User: How can a small helical protein hold a surface where greasy side chains and exposed strand backbone lie among charged groups? The target is a bacterial eRF1 domain-containing protein, possibly just one domain of it, and the minibinder has 92 residues.

Target: MKNKVGLWVDHRKAVIVTLENQRETVQIILSTIEKRTRFSIGSHSDTPKGLSGAIAEETRNRQYIVHLGKYFSEIAFNIRTADSIFLFGPGEAKIQFASYLKKEKLDGKIATIDTVDKMTDRQIFTKMHDYFVHA

Starting binder: SIRRLARRLARISGNDDEDVESRARSIRRLVREVRAELADEDLDEDEREQLETIARAAYLQYARLKKGSFEGDDDRADARHFKAFVKEARRQ

Structure prediction before any mutation:
Amino acid sequence: MKNKVGLWVDHRKAVIVTLENQRETVQIILSTIEKRTRFSIGSHSDTPKGLSGAIAEETRNRQYIVHLGKYFSEIAFNIRTADSIFLFGPGEAKIQFASYLKKEKLDGKIATIDTVDKMTDRQIFTKMHDYFVHA
Amino acid sequence: SIRRLARRLARISGNDDEDVESRARSIRRLVREVRAELADEDLDEDEREQLETIARAAYLQYARLKKGSFEGDDDRADARHFKAFVKEARRQ
């Protein structure tokens, strides 16, 4: 059974292309992580907040973890039968997802993790197809 | 919603039991809906990018189904084929 998967992942979406027996299928999984939460995680706050501000920040962090877990679990479900995964993306999402897979004991499926700059959709699909041809 | 369109693409992509013509027709119908959503003046940039990703993925699936010349390394030809694909969906 040879099921190859190309997986682009960032905090907004995952693009999954599966190649099995010359049949190619495409899946798009959209993140449930709110845009505001994504910006908060990516920027630093230099000003300490009082107790109520600290509680609000902790609540937001918990919600982020919940939404990140939901997003990653949906991706993992759709690639659970993969024999080999080519994982790539521009930021921390791919490393966070690899850690999620490790906790689920699925990290052995990851063939490569590649850090790339932001890509157009065409570039994403081209890179996946290049992997399928040369892997 | 955009999520529903993404799920519909996955369903079309994974449906081995439908013949090629039926799947191609489903993809064209999906693209028509994506284009209708893209016409919404209230879309933010994230929503627009998500819809454009679905349109590109639909184009890829359509090209694979037809085994045509849509596949290739030539950026100009790909851009022309993608534009034509989206435009054709508009007419239906």
């Amino acid at each position: 059974m040879k099921n190859k998967v190309g997986l682009w992942v960032d905090h907004r979406k995952a693009v999954i292309v599966t190649l099995e027996n010359q049949r190619e299928t495409v899946q798009i999984i959209l993140s449930t992580i709110e845009k505001r939460t994504r910006f908060s995680i990516g920027s630093h706050s230099d000003t300490p907040k009082g107790l109520s501000g600290a509680i609000a920040e902790e609540t937001r962090n918990r919600q982020y973890i919940v939404h990140l877990g939901k997003y990653f679990s949906e991706i993992a479900f759709n690639i659970r039968t993969a024999d080999s995964i080519f994982l790539f993306g521009p930021g921390e999402a791919k490393i966070q997802f690899a850690s999620y897979l490790k906790k689920e004991k699925l990290d052995g499926k990851i063939a490569t993790i590649d850090t790339v700059d932001k890509m157009t959709d065409r570039q994403i699909f081209t890179k996946m197809h290049d992997y399928f041809v040369h892997a | 919603s955009i999520r529903r369109l993404a799920r519909r693409l996955a369903r079309i992509s994974g449906n081995d039991d439908e013949d090629v013509e039926s799947r191609a027709r489903s993809i064209r119908r999906l693209v028509r809906e994506v284009r209708a959503e893209l016409a919404d003046e209230d879309l933010d940039e994230d929503e627009r990018e998500q819809l454009e990703t679905i349109a590109r993925a639909a184009y890829l699936q359509y090209a694979r189904l037809k085994k045509g010349s849509f596949e290739g390394d030539d950026d100009r030809a790909d851009a022309r084929h993608f534009k034509a694909f989206v435009k054709e969906a508009r007419r239906q």

Expert: It has to cover the greasy parts while finding partners for the polar groups it buries. All structures and outcomes here come from computed predictions, with no binding measured. Each step is compared with the running best, and residues are the binder's unless labelled as the target's.

User: Does D75->E help or hurt?

Expert: It hurts predicted binding. D75, in helix 4, forms a salt bridge with target R122, whereas the longer glutamate only grazes it. Keeping the charge apparently does not guarantee the pairing. The starting design remains the running best.

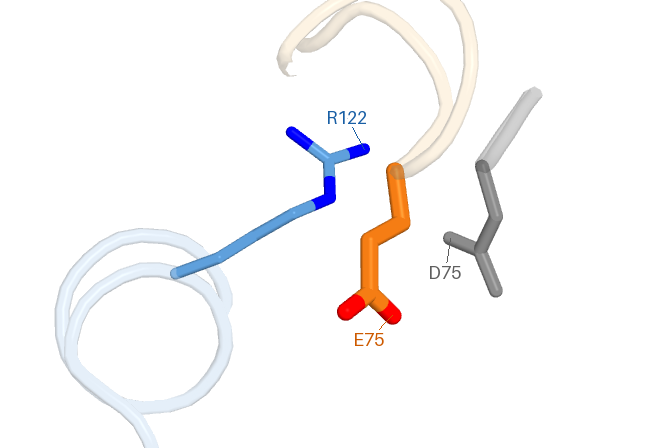
D75->E beside target R122, with the old side chain gray, the new one orange and target residues blue. Each close-up shows one of several predicted models, with close polar atoms joined by dashes; some don't hold up in repeat predictions, and the text doesn't count them.

User: Would V34->I + A57->G loosen the grip?

Expert: No, the modelled grip tightens, and both are carried forward. Position 34, in helix 2, makes no lasting target contact either way. In helix 3, A57 rests on target I28 and F125, while glycine just brushes target V26 and F125. Hydrogen bonds involving backbone appear from S13, Q61 and D73 to target R23, E24 and R122, respectively. Losing the methyl may let the helix settle differently, but neither substitution is tested alone.

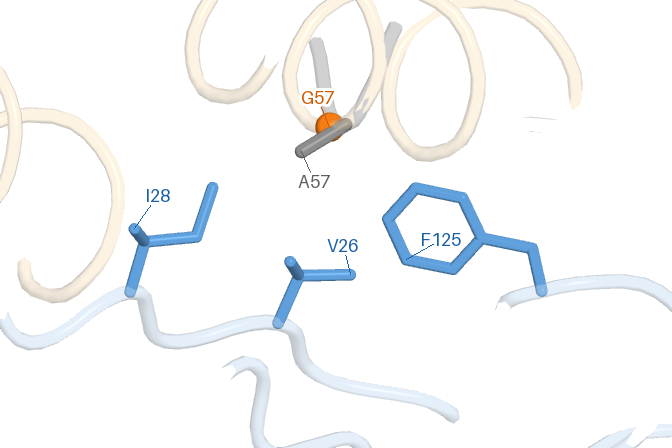
A57->G with target V26, I28 and F125.

User: Gain, loss or no change from R56->F?

Expert: No predicted change, so it is not kept. R56, in helix 3, lies against target D121 and F125. The ring adds contact with target R122, but D75 loses its salt bridge to that arginine, perhaps cancelling the benefit.

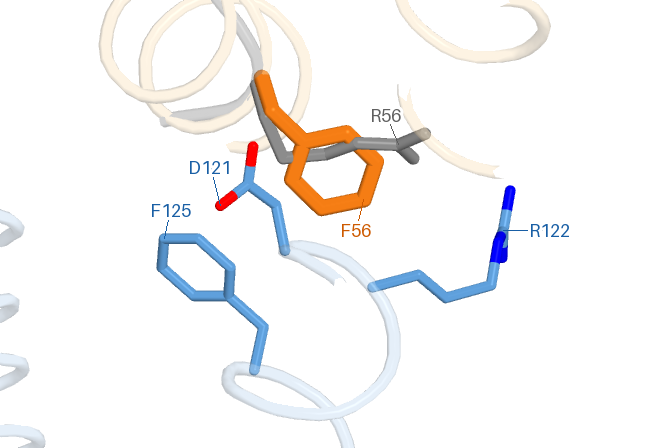
R56->F with target D121, R122 and F125.

User: Does K87->R weaken or strengthen binding?

Expert: Neither; computed binding is steady. This helix 5 position keeps its positive charge and has no stable target contact in either form. K87 stays.

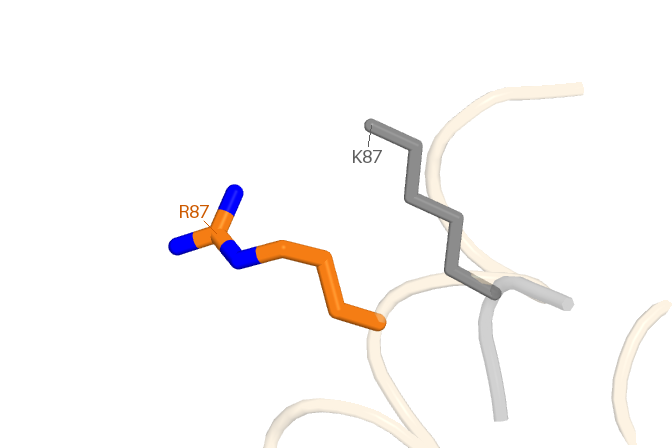
K87->R, with no target residue near enough to draw.

User: I can only afford variants that improve binding. Does L60->W qualify?

Expert: It qualifies; predicted binding goes up. L60, in helix 3, sits against target V26, F125 and H129. Tryptophan keeps those contacts and adds a hydrogen bond to target E24, while Q61 gains one to the backbone of target V26. A broad ring bearing an NH plausibly suits this border between greasy and polar surface. W60 joins the running best.

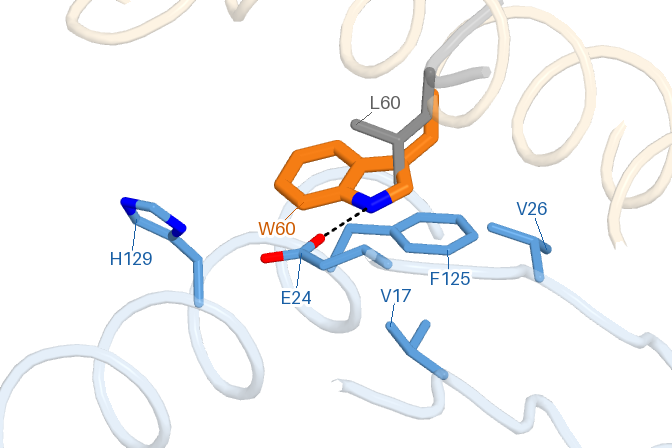
L60->W with target V17, E24, V26, F125 and H129.

User: Is D16->E a help or a hindrance?

Expert: Neither, by prediction. Both acids reach from this loop to form a salt bridge with target R23. Glutamate also leans against the arginine, but Q61 loses its bond to target V26. D16 is retained.

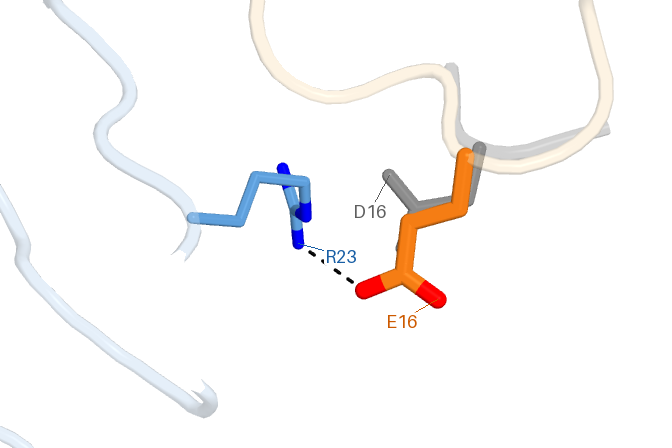
D16->E beside target R23.

User: If R3->W + D75->Y were made, would it lose its hold?

Expert: Yes, the predicted hold loosens sharply, with no reliable placement for the binder, and the pair is dropped. R3, in helix 1, contacts target L30, hydrogen-bonds to its backbone and pairs with target E74; D75 pairs with target R122. Bulky neutral rings cannot replace those salt bridges, though either substitution could be responsible.

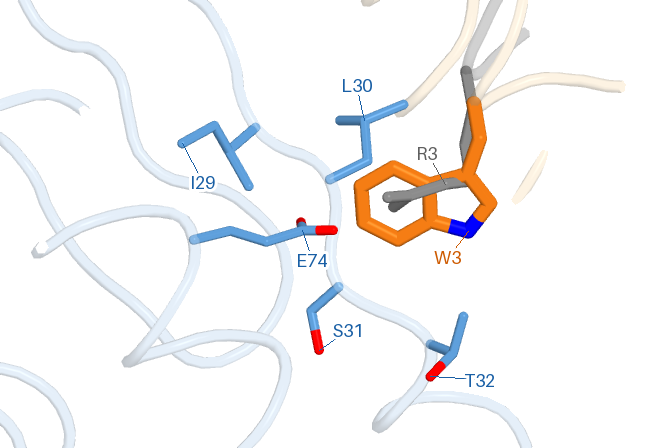
R3->W with target I29, L30, S31, T32 and E74.

User: Is E49->D + R64->F a gain, a loss or no change?

Expert: No change is expected, and neither is kept. Both lie in helix 3. The shorter acid at 49 preserves the salt bridge to target R12. Phenylalanine at 64 still lies against target E24, giving up the arginine's salt bridge at no evident net cost.

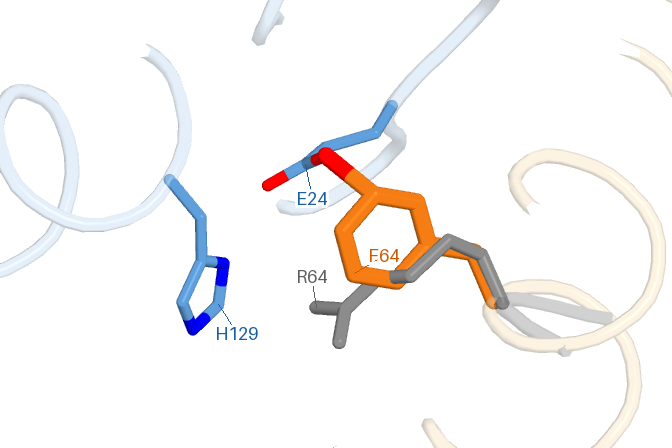
R64->F with target E24 and H129.

User: Does I54->K + D75->E strengthen or weaken binding?

Expert: It greatly weakens predicted binding, leaving no dependable pose, so both are discarded. I54, in helix 3, lightly touches target I28 and L30, and lysine would bring a charge to that greasy spot. That is a plausible cause, but D75->E also puts the salt bridge to target R122 at risk.

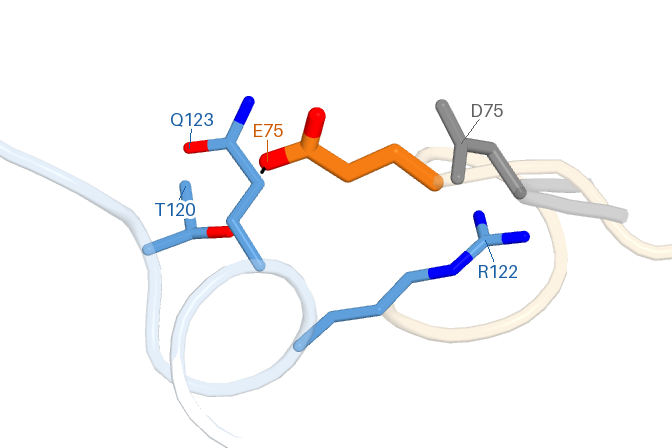
D75->E with target T120, R122 and Q123.

User: Does E71->L + D75->E earn a place in my budget?

Expert: It doesn't; predicted binding is flat. Loop residue E71 skims target H129, and leucine makes no lasting contact. E75 rests against target R122 without the salt bridge, and R56 now touches that arginine too. Losing this bridge is evidently tolerable in some settings.

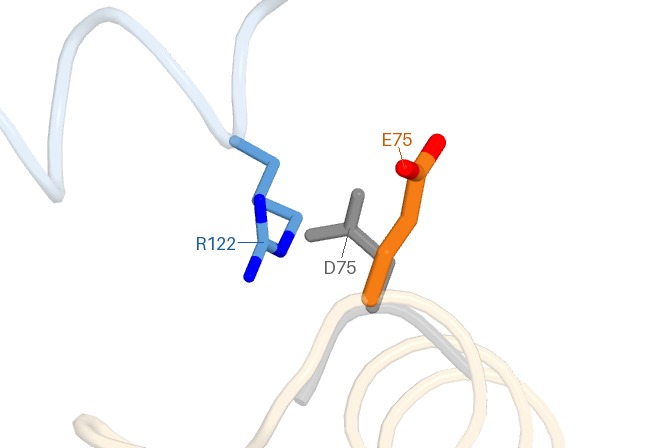
D75->E next to target R122.

User: Does E52->G + E71->K help or hurt?

Expert: Neither, in the model. Position 52, in helix 3, only grazes target D121 before and after, and lysine at 71 loses the faint contact with target H129. Both acids seem peripheral, and the running best stands.

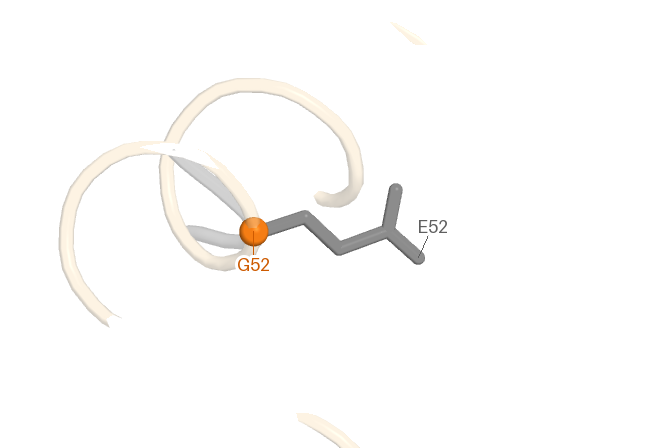
E52->G, with no target residue close enough to show.

User: Would R3->S + E71->Y cost any grip?

Expert: No, the predicted grip stays the same, and neither is adopted. Serine gives up R3's backbone hydrogen bond and salt bridge, keeping only a light touch on target L30. Tyrosine lies against target H129 and D130 and hydrogen-bonds to the latter. Gains may offset losses, but R3 is not indispensable here.

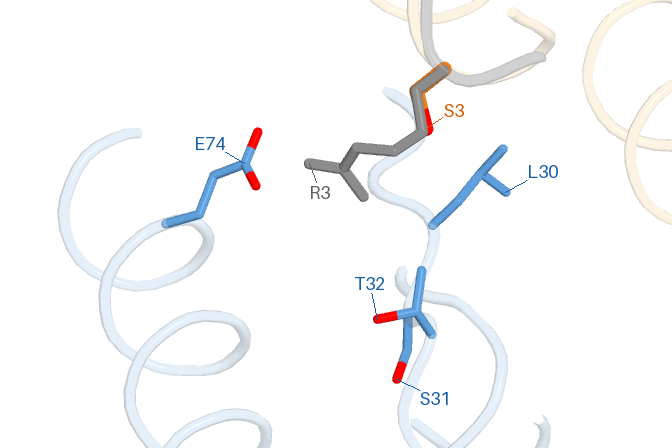
R3->S with target L30, S31, T32 and E74.

User: Gain, loss or no change from R56->F + R64->F?

Expert: A predicted gain, and both enter the running best. F56 covers target D121, R122 and F125. F64 trades the salt bridge with target E24 for contact with target R23 and E24, and R76 takes over the pairing with that glutamate. I54 also settles onto target I28.

Rings can lie along the carbon stems of charged side chains, and removing arginines may ease repulsion near target R23 and R122. Each substitution appeared earlier without benefit, so the gain seems to depend on the combination or its context.

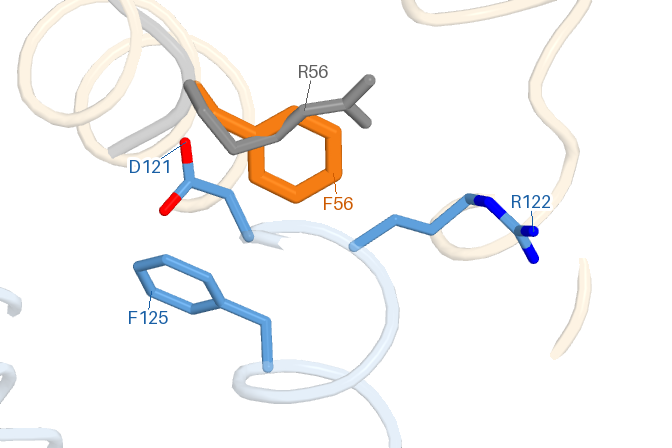
R56->F among target D121, R122 and F125.

User: Does S13->D + F64->M weaken or strengthen binding?

Expert: It weakens computed binding, and the pair is set aside. In helix 1, aspartate retains serine's contact with target T25 and its hydrogen bond to the backbone of target V26. Methionine touches target E24 but not target R23. The salt bridges from D16 to target R23 and from R76 to target E24 disappear, which may explain the decline without showing which substitution causes it.

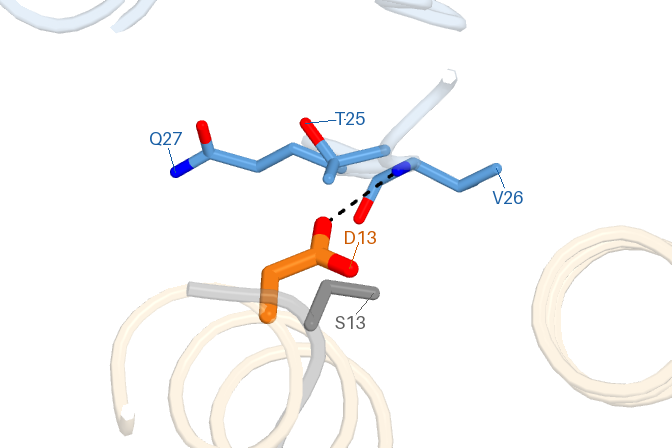
S13->D with target T25, V26 and Q27.

User: Paying only for improvements, should I order F56->N + Q61->M?

Expert: No; predicted binding goes down. Asparagine hydrogen-bonds to target D121 but abandons the ring's contact with target R122 and F125. Methionine, in helix 3, touches target E24 and V26 but cannot make glutamine's hydrogen bonds to their backbone. D46 also loses its salt bridge to target R38. Either substitution could account for the drop.

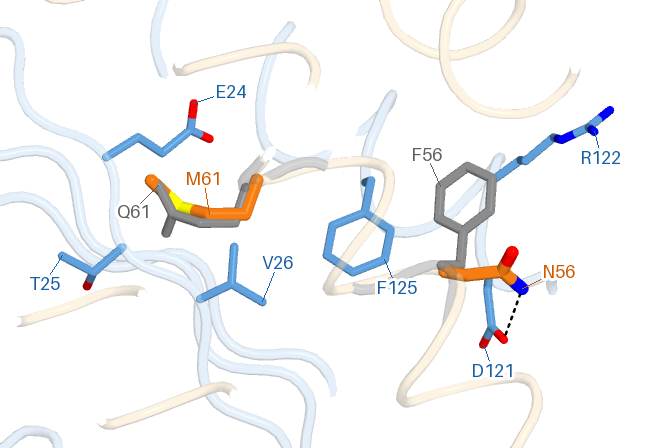
F56->N + Q61->M with target E24, T25, V26, D121, R122 and F125.

User: Does D46->W + I54->W help or hurt?

Expert: It hurts badly in the prediction, which finds no trustworthy pose, so neither is kept. D46, in helix 3, pairs with target R12 and R38 and touches target K35, while I54 rests on target I28. The tryptophans remove an acid from a positive cluster and probably crowd the greasy patch, and these effects cannot be separated.

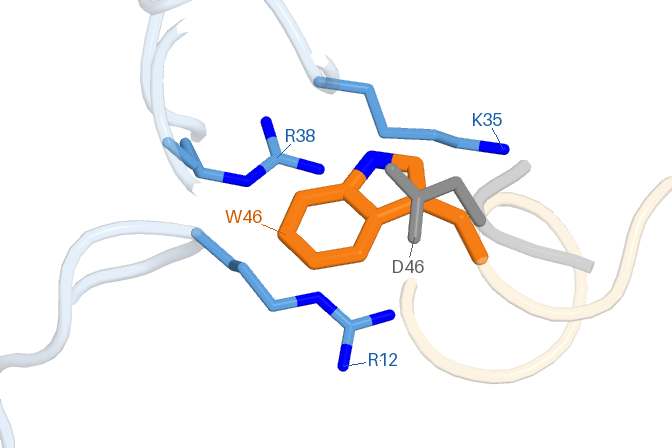
D46->W laid onto the earlier design's pose, with target R12, K35 and R38.

User: Would W60->Y + F64->M loosen the grip?

Expert: No, the expected grip is about the same, and the running best stands. Tyrosine keeps the hydrogen bond to target E24 and the contact with target F125 and H129, and adds a hydrogen bond to that histidine. Methionine swaps contact with target R23 for target H129. R76 loses its salt bridge, while D78 gains one with target R122. F64->M is thus tolerable in this company.

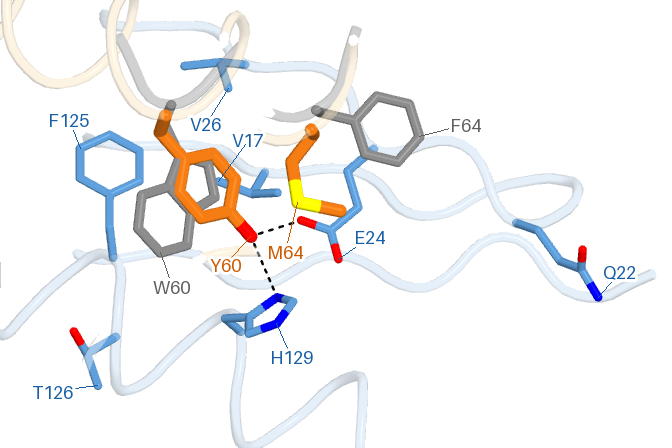
W60->Y + F64->M with target V17, Q22, E24, V26, F125, T126 and H129.

User: Gain, loss or no change from T53->R + G57->Y?

Expert: A large predicted loss, with no credible docked position, so both are rejected. T53, in helix 3, hydrogen-bonds to target K13 and D121 and nestles against target I28. G57 faces target V26, I28 and F125. There is probably too little room for such large replacements, though neither is tested alone.

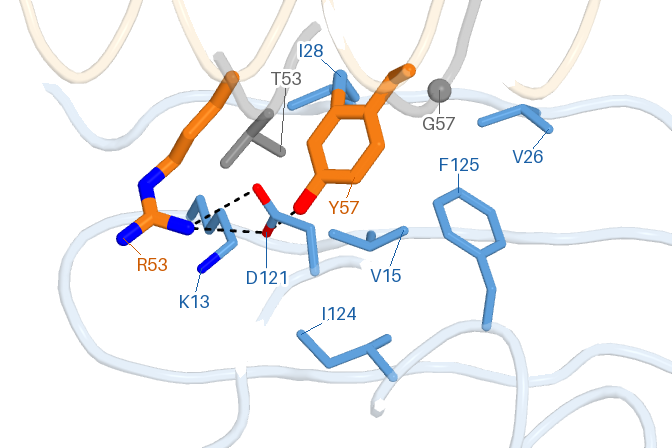
T53->R + G57->Y with target K13, V15, V26, I28, D121, I124 and F125.

User: Which design is best overall?

Expert: The one carrying V34->I + R56->F + A57->G + L60->W + R64->F. Its predicted binding is far better than the starting design's, and its modelled interface is confident.

Final binder: SIRRLARRLARISGNDDEDVESRARSIRRLVREIRAELADEDLDEDEREQLETIAFGAYWQYAFLKKGSFEGDDDRADARHFKAFVKEARRQ

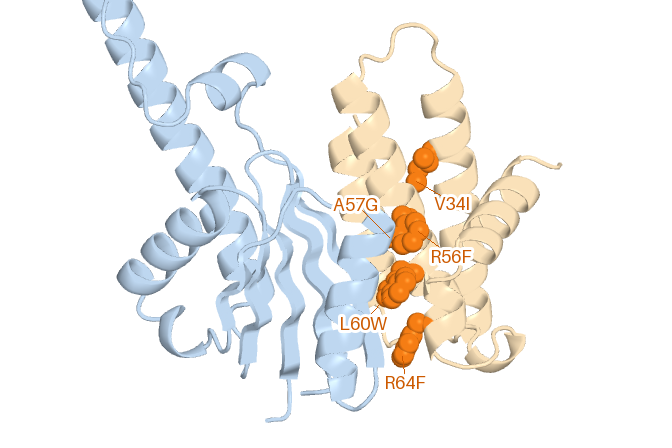
The whole final complex, with the target pale blue, the binder pale orange and side chains that differ from the start as orange spheres.

User: What does this target want from a binder?

Expert: The predictions favor an interface carried by helix 3, with small residues at 53 and 57 and a moderately sized hydrophobic one at 54, facing the surface around target I28. Position 60 suits an aromatic that covers target F125 and H129 while hydrogen-bonding to target E24; tryptophan there is the only gain traced to a single substitution. Phenylalanines at 56 and 64 are favored together.

Around that core, the favored designs have S13 and Q61 bonding to the target's strand backbone, and I2, R3 and Q50 covering target L30. Acids at 46 and 49 meet the positive cluster around target R12, D16 pairs with target R23, and R76 with target E24.

The predictions argue against bulk at 53 and 57, charge or bulk at 54, stripping the polar groups from 46 or 61, and large rings at 3 and 75 together. Those warnings all come from paired substitutions, so the blame on any one position remains an inference.